Side-chain swaps in a minibinder against a dioxygenase small subunit

The target was the small subunit of 3-phenylpropionate/cinnamic acid dioxygenase from Burkholderiales: MNQCITLDSRLRRFVYDENRLLDERRFDEWFELFAEEGVYWVPARAGQTDKEGEPSIALEGRLLLKLRVDRLKHERAHSLHPQVRSMHVVQRPRVEEPEGGLDAVSCNLVYFEYQGGSQLVLGAQVRYLLREAEGRLLIVEKRVQLLDCDAYLPAIQLFI

The starting design was a minibinder of 64 residues: GEKYEIVIVEVKIPLSEIPDPREAAYDLFRKYKAEYGELLSNNQSYDQVTGIVTFLFVFAKKIN

The site centered on a target strand running from Ile57 to Glu60. Around it lay the loop from Glu52 to Ser56, a second loop from Cys149 to Gln157, and a helical surface bearing Leu64, Arg68, Arg71 and Glu75. Every structure, gain, loss and unchanged result described here was computed, not measured. Each variant was made from the best design so far and compared with it.

The first swap was Asn42→Leu, in the binder's second strand. The starting design had no reliable placement on the target, so the asparagine had no assignable contacts. The predicted effect was negative. The variant's placement was also uncertain, leaving no structural explanation.

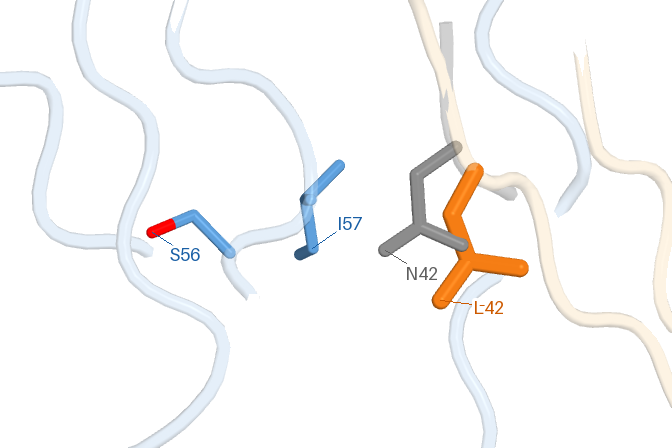
Asn42→Leu near target Ser56 and Ile57, with the old binder overlaid on the new pose, the old side chain in gray, the new one in orange and target residues in blue. Here and below, any dashes link polar atoms that lie close in one sampled model; only those that persist from model to model count as bonds in the text.

Asn42→Phe put an aromatic ring at the same position. It was disfavored by the calculation, and again no dependable binding geometry emerged.

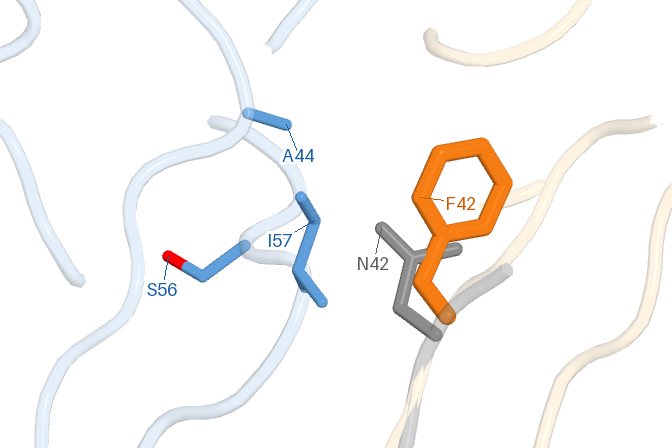
Asn42→Phe in an overlay near target Ala44, Ser56 and Ile57.

Asn42→Ile introduced a β-branched side chain, a shape common in strands. This variant was expected to be a weaker binder. Its placement remained unresolved, and the starting design was retained.

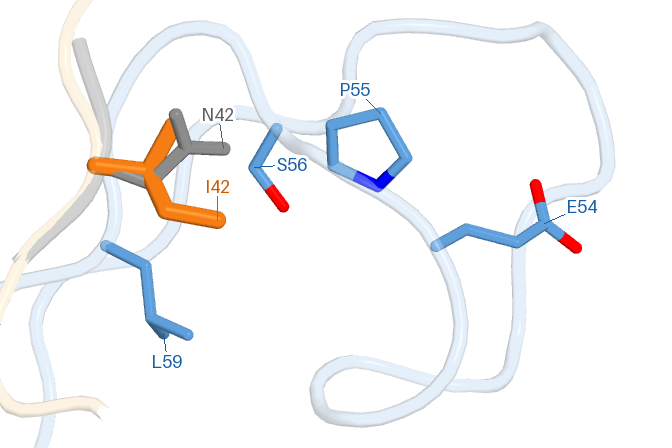
Asn42→Ile with target Glu54, Pro55, Ser56 and Leu59.

In the binder's helix, Phe29→Ser exchanged a large ring, whose partners were likewise unknown, for a small polar group. The swap was predicted to be tolerated. Serine rested against target Pro55, but brought no advantage and was not kept.

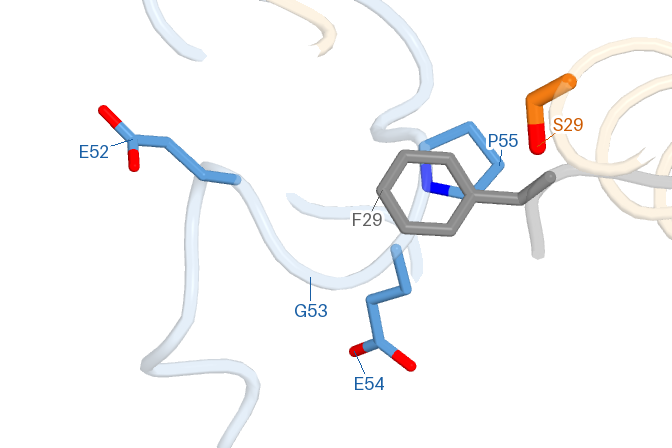
Phe29→Ser beside the target loop from Glu52 to Pro55.

Ser45→Thr added a methyl group to a second-strand residue with no established contacts. The modelled interface improved greatly, and this became the best design so far. The binder now had a defined position, with Thr45 against target Arg68. Threonine favors extended backbones, so it may have steadied the strand that paired with the target while offering more surface to the arginine.

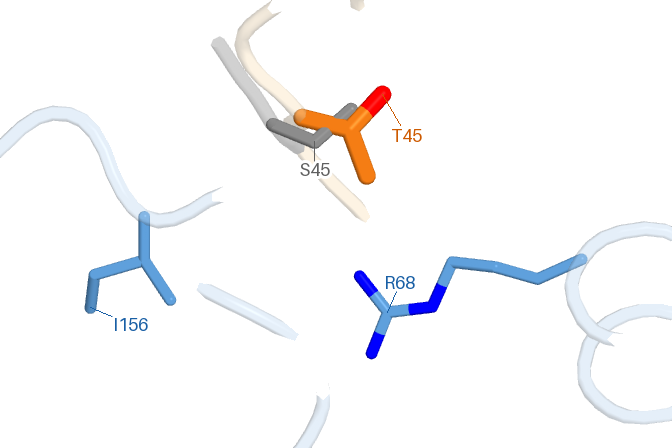
Ser45→Thr in an overlay with target Arg68 and Ile156.

Arg22→Tyr replaced a helix residue that hydrogen-bonded to the backbone of target Ala44, Cys149 and Ala151 and lay against Asp150 and Leu153. The swap was predicted to be damaging. Tyrosine touched target Ala44 and hydrogen-bonded to Glu54, while binder Tyr26 lost its own bond to Glu54 and binder Gln48 lost a backbone hydrogen bond to target Gln157. The rigid ring probably disturbed its neighbors, in part by competing for a partner.

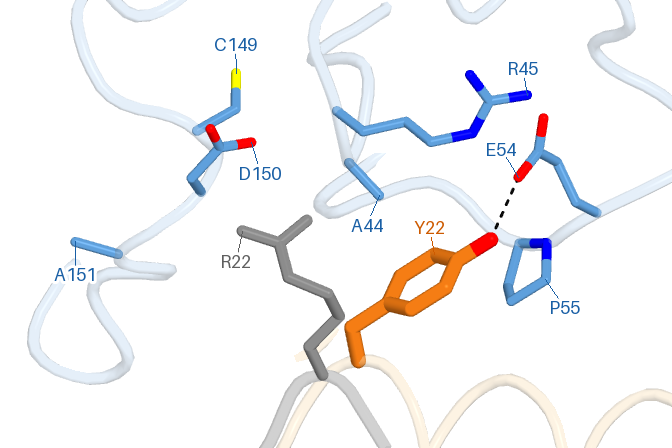
Arg22→Tyr among target Ala44, Glu54, Cys149, Asp150 and Ala151.

One variant combined Ala25→Leu and Phe29→Tyr in the helix. The alanine had only grazed target Pro55, whereas the phenylalanine lay across Gly53, Glu54 and Pro55. The pair was predicted to be advantageous, and both swaps were carried forward. Leu25 reached target Pro55 and Leu153, and Tyr29 added a hydrogen bond to the Gly53 backbone while still covering Glu54 and Pro55. Fuller nonpolar packing and a new polar anchor were both plausible causes, but their contributions could not be separated.

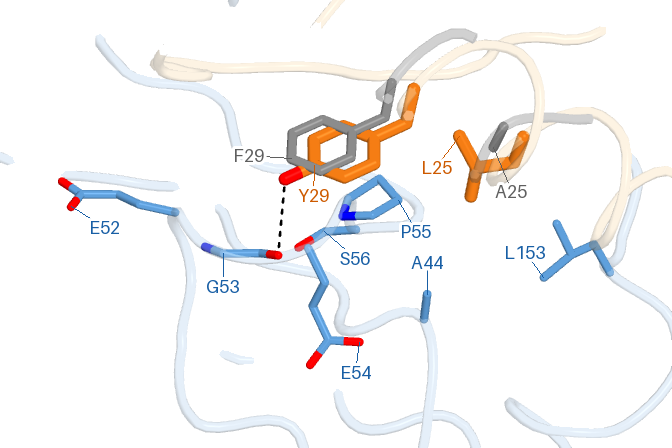
Ala25→Leu and Phe29→Tyr with target Gly53, Glu54, Pro55 and Leu153.

Leu40→Val shortened a second-strand residue in marginal contact with target Leu59. The predicted effect was neutral, and leucine stayed. Valine was similarly peripheral, which probably explained the indifference. Elsewhere, binder Leu25 lost contact with target Leu153, while close approaches between acidic side chains eased.

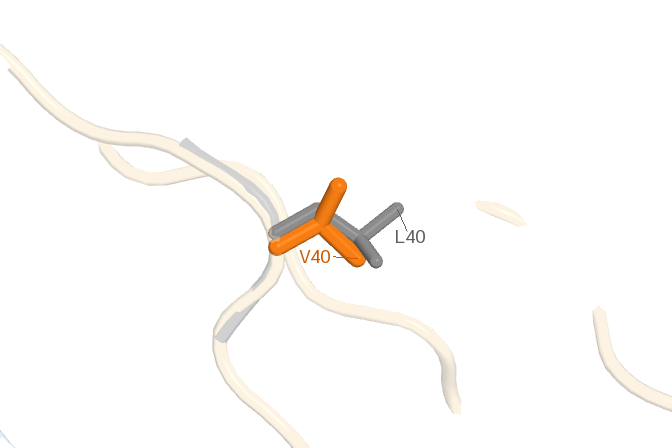
Leu40→Val, with no target residue near enough to be drawn.

Tyr46→Val removed a second-strand ring that lay on target Ala155 and Gln157, at a position whose backbone paired with Ile156. The modelled interface deteriorated. Of those interactions valine kept only the Ala155 contact, and binder Arg22 and Leu25 both parted from target Leu153. Despite new contacts elsewhere along the strand, valine seemed too short to cover this loop.

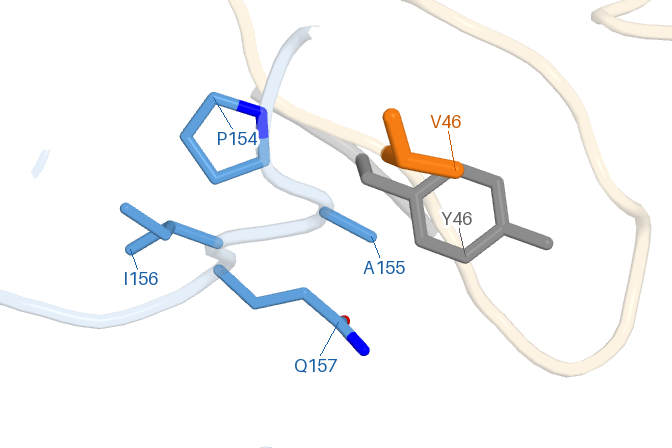
Tyr46→Val beside target Ala155, Ile156 and Gln157.

Asn42→Tyr altered a residue whose contacts were now visible: it hydrogen-bonded to the backbone of target Ser56 and paired, backbone to backbone, with Leu59. The variant was expected to be a much weaker binder. It could no longer be placed reliably, suggesting that a bulky ring did not fit where the small amide had met the target's main chain.

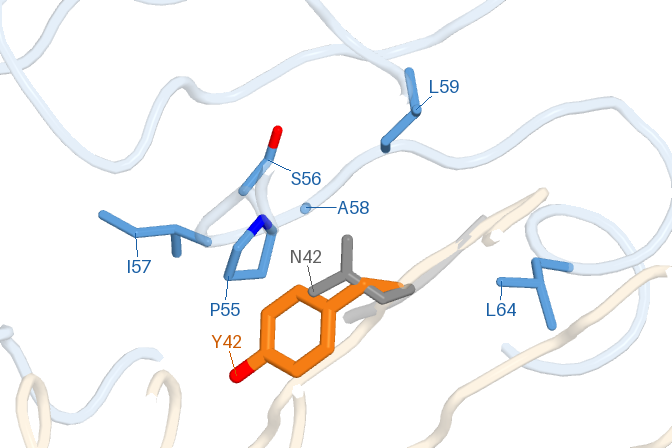
Asn42→Tyr laid onto the earlier pose, near target Pro55, Ser56 and Leu59.

Arg22→Val substituted a small nonpolar group for the arginine that bonded to the backbone of target Ala44, Cys149 and Ala151. It was predicted to be tolerated, though it was not adopted. Valine touched target Leu153 and made none of those bonds. They therefore appeared dispensable, and tyrosine's earlier penalty more likely arose from its ring than from their loss.

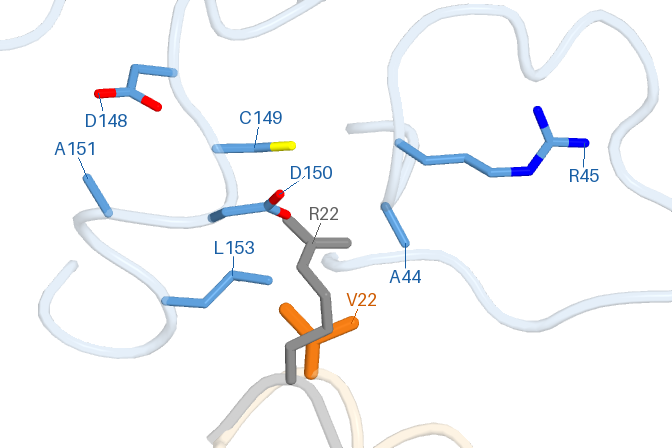
Arg22→Val with target Ala44, Cys149, Ala151 and Leu153.

Gln44→Ala was tried together with Tyr46→Val. The glutamine paired through its backbone with target Ile57, and the tyrosine covered Ala155 and Gln157. The calculation disfavored the combination. Ala44 kept its pairing and touched target Leu153, while Val46 held Ala155 and the backbone bond to Ile156 but missed Gln157. Since Tyr46→Val had been unfavorable alone, the missing ring could account for the result, and alanine's own effect remained unknown.

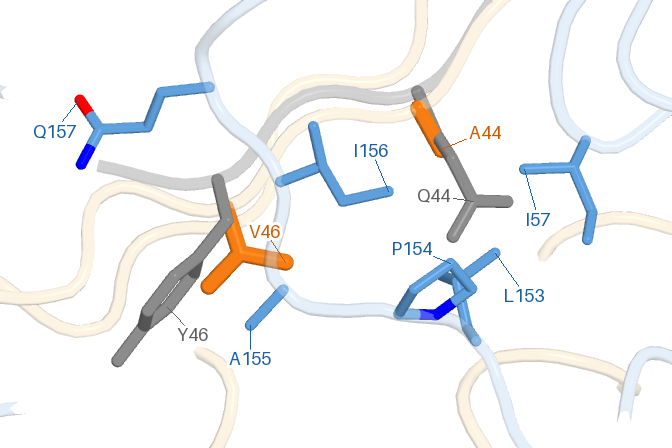
Gln44→Ala and Tyr46→Val with target Ile57 and the loop from Leu153 to Gln157.

Gln44→Val changed the residue paired with target Ile57 while leaving binder Tyr46 in place. The predicted effect was positive, making this the best design so far. Valine preserved the backbone pairing without adding contacts of its own, but nearby binder Asn42 settled against target Pro55 and Ser56. The benefit may have been indirect, with β-branching holding the strand in a shape suited to pairing.

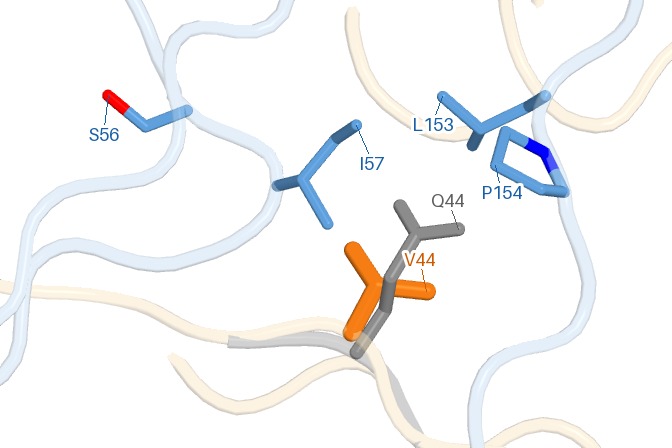
Gln44→Val near target Ser56, Ile57, Leu153 and Pro154.

Asn43→Thr placed another β-branched residue in that strand, where asparagine touched target Ala58 and Glu60 and hydrogen-bonded to the latter. The swap was predicted to be damaging. Threonine kept these interactions and reached target Leu64, but binder Tyr29 lost its bond to target Gly53, and binder Thr45 left target Arg68. The local gain apparently shifted the binder at the expense of other contacts.

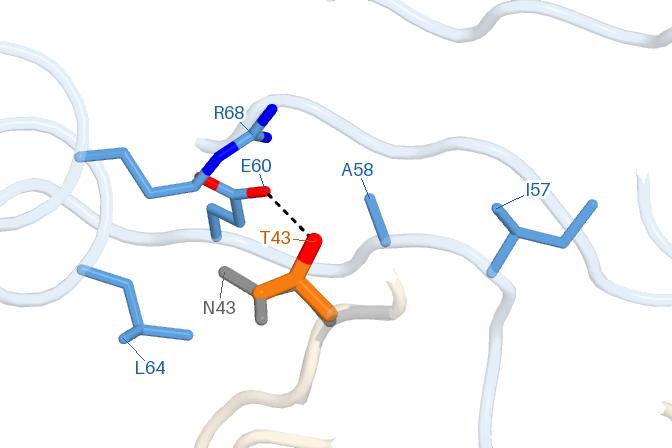
Asn43→Thr with target Ala58, Glu60, Leu64 and Arg68.

At the end of the second strand, Asp47→Leu removed a negative charge lying close to target Glu75. The modelled interface was essentially no better or worse, and aspartate was retained. Leucine rested against Glu75, so a repulsion had given way to a contact without benefit. Perhaps the repulsion had cost little, or an acidic partner offered little to leucine.

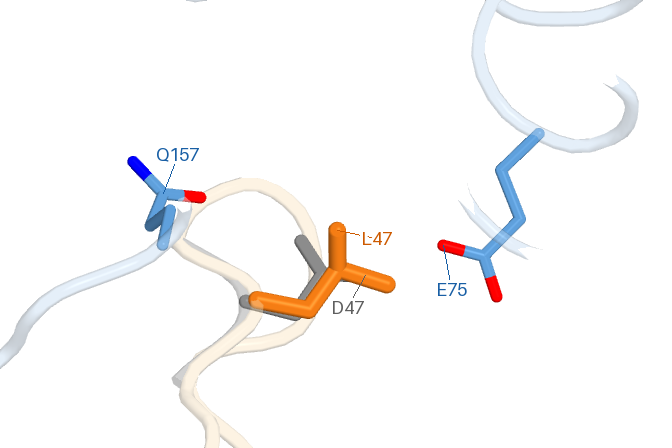
Asp47→Leu beside target Glu75 and Gln157.

Asn43→Tyr put a ring in place of the amide that met target Ala58 and Glu60. A weaker binder was expected from this swap. Tyrosine extended to target Leu64 and Arg68 and hydrogen-bonded to Arg71 instead of Glu60, while binder Gln48 lost its hydrogen bonds to target Gln115 and Gln157. As with threonine, reaching toward the target helix seemed to compromise the fit elsewhere.

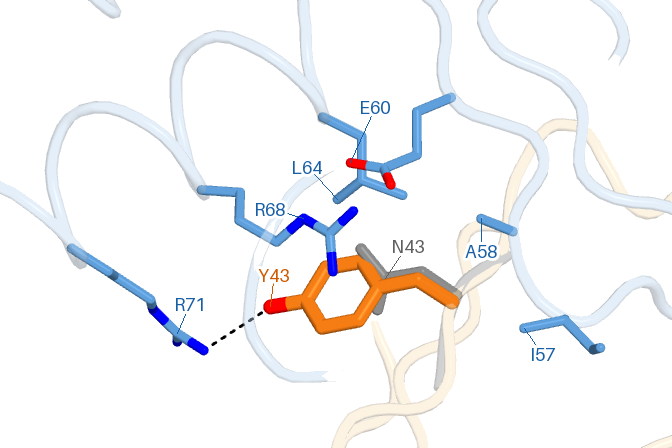
Asn43→Tyr with target Ala58, Glu60, Leu64, Arg68 and Arg71.

Asn42→Asp changed the charge, but hardly the size, of the residue nestled against target Pro55 and Ser56 and bonded to the backbones of Ser56 and Leu59. The modelled interface deteriorated sharply. Aspartate lost those interactions and merely brushed target Ile57. A carboxylate cannot donate a hydrogen bond to a backbone carbonyl, so the position probably required a compact donor, consistent with every other replacement tried there.

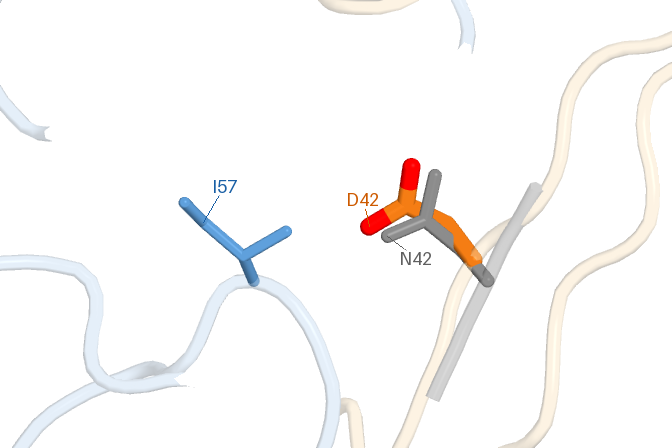
Asn42→Asp in an overlay beside target Ile57.

In the binder's third strand, Leu56→Val shortened a side chain that leaned on target Leu64. The predicted effect was negative. Valine scarcely reached Leu64, suggesting that leucine's length was needed to close this hydrophobic contact.

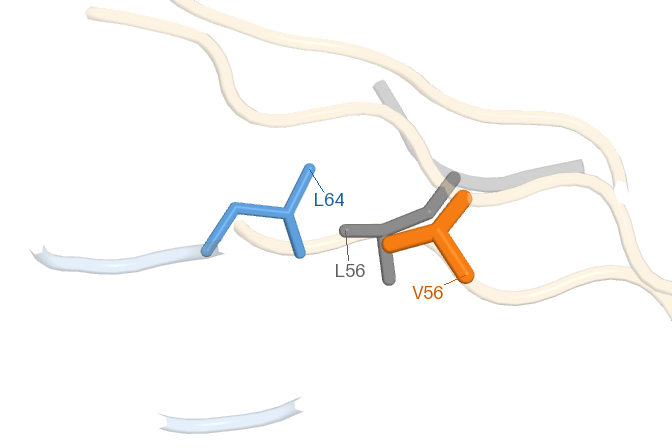
Leu56→Val opposite target Leu64.

The best design overall carried Ala25→Leu, Phe29→Tyr, Gln44→Val and Ser45→Thr. It had a confidently modelled interface and was expected to be a far stronger binder than the starting design. Its sequence was: GEKYEIVIVEVKIPLSEIPDPREALYDLYRKYKAEYGELLSNNVTYDQVTGIVTFLFVFAKKIN

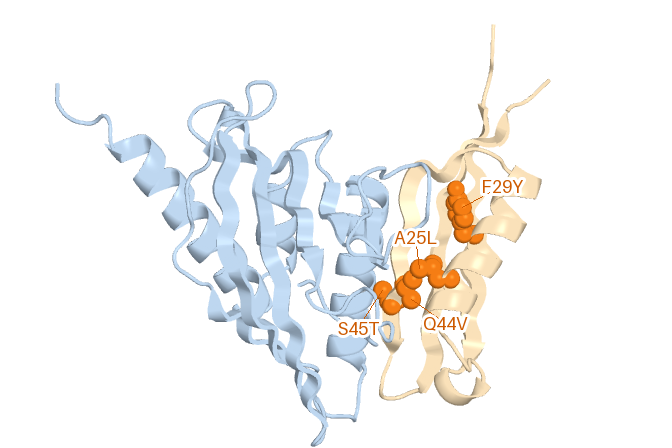
The whole final complex, with the target in pale blue, the binder in pale orange and the side chains that differ from the start as orange spheres.

Taken together, the predictions favored a binder strand paired with the backbone of target Ile57, Leu59 and Ile156. Along that strand they preferred asparagine at 42 to bond to target Ser56, asparagine at 43 beside Glu60, β-branched valine and threonine at 44 and 45, and tyrosine at 46 over target Ala155 and Gln157. In support, they favored the binder's helical pair Leu25 and Tyr29 around target Pro55, and the reach of binder Leu56 toward target Leu64.

Binder positions 40 and 47 were more permissive, and 22 accepted valine but not tyrosine. The calculations argued against hydrophobic, aromatic or acidic replacements at 42, threonine or tyrosine at 43, and shortening 46 or 56 to valine. Extra local contacts alone were no guide to a better predicted fit, which seemed to depend on keeping strand and helix seated together.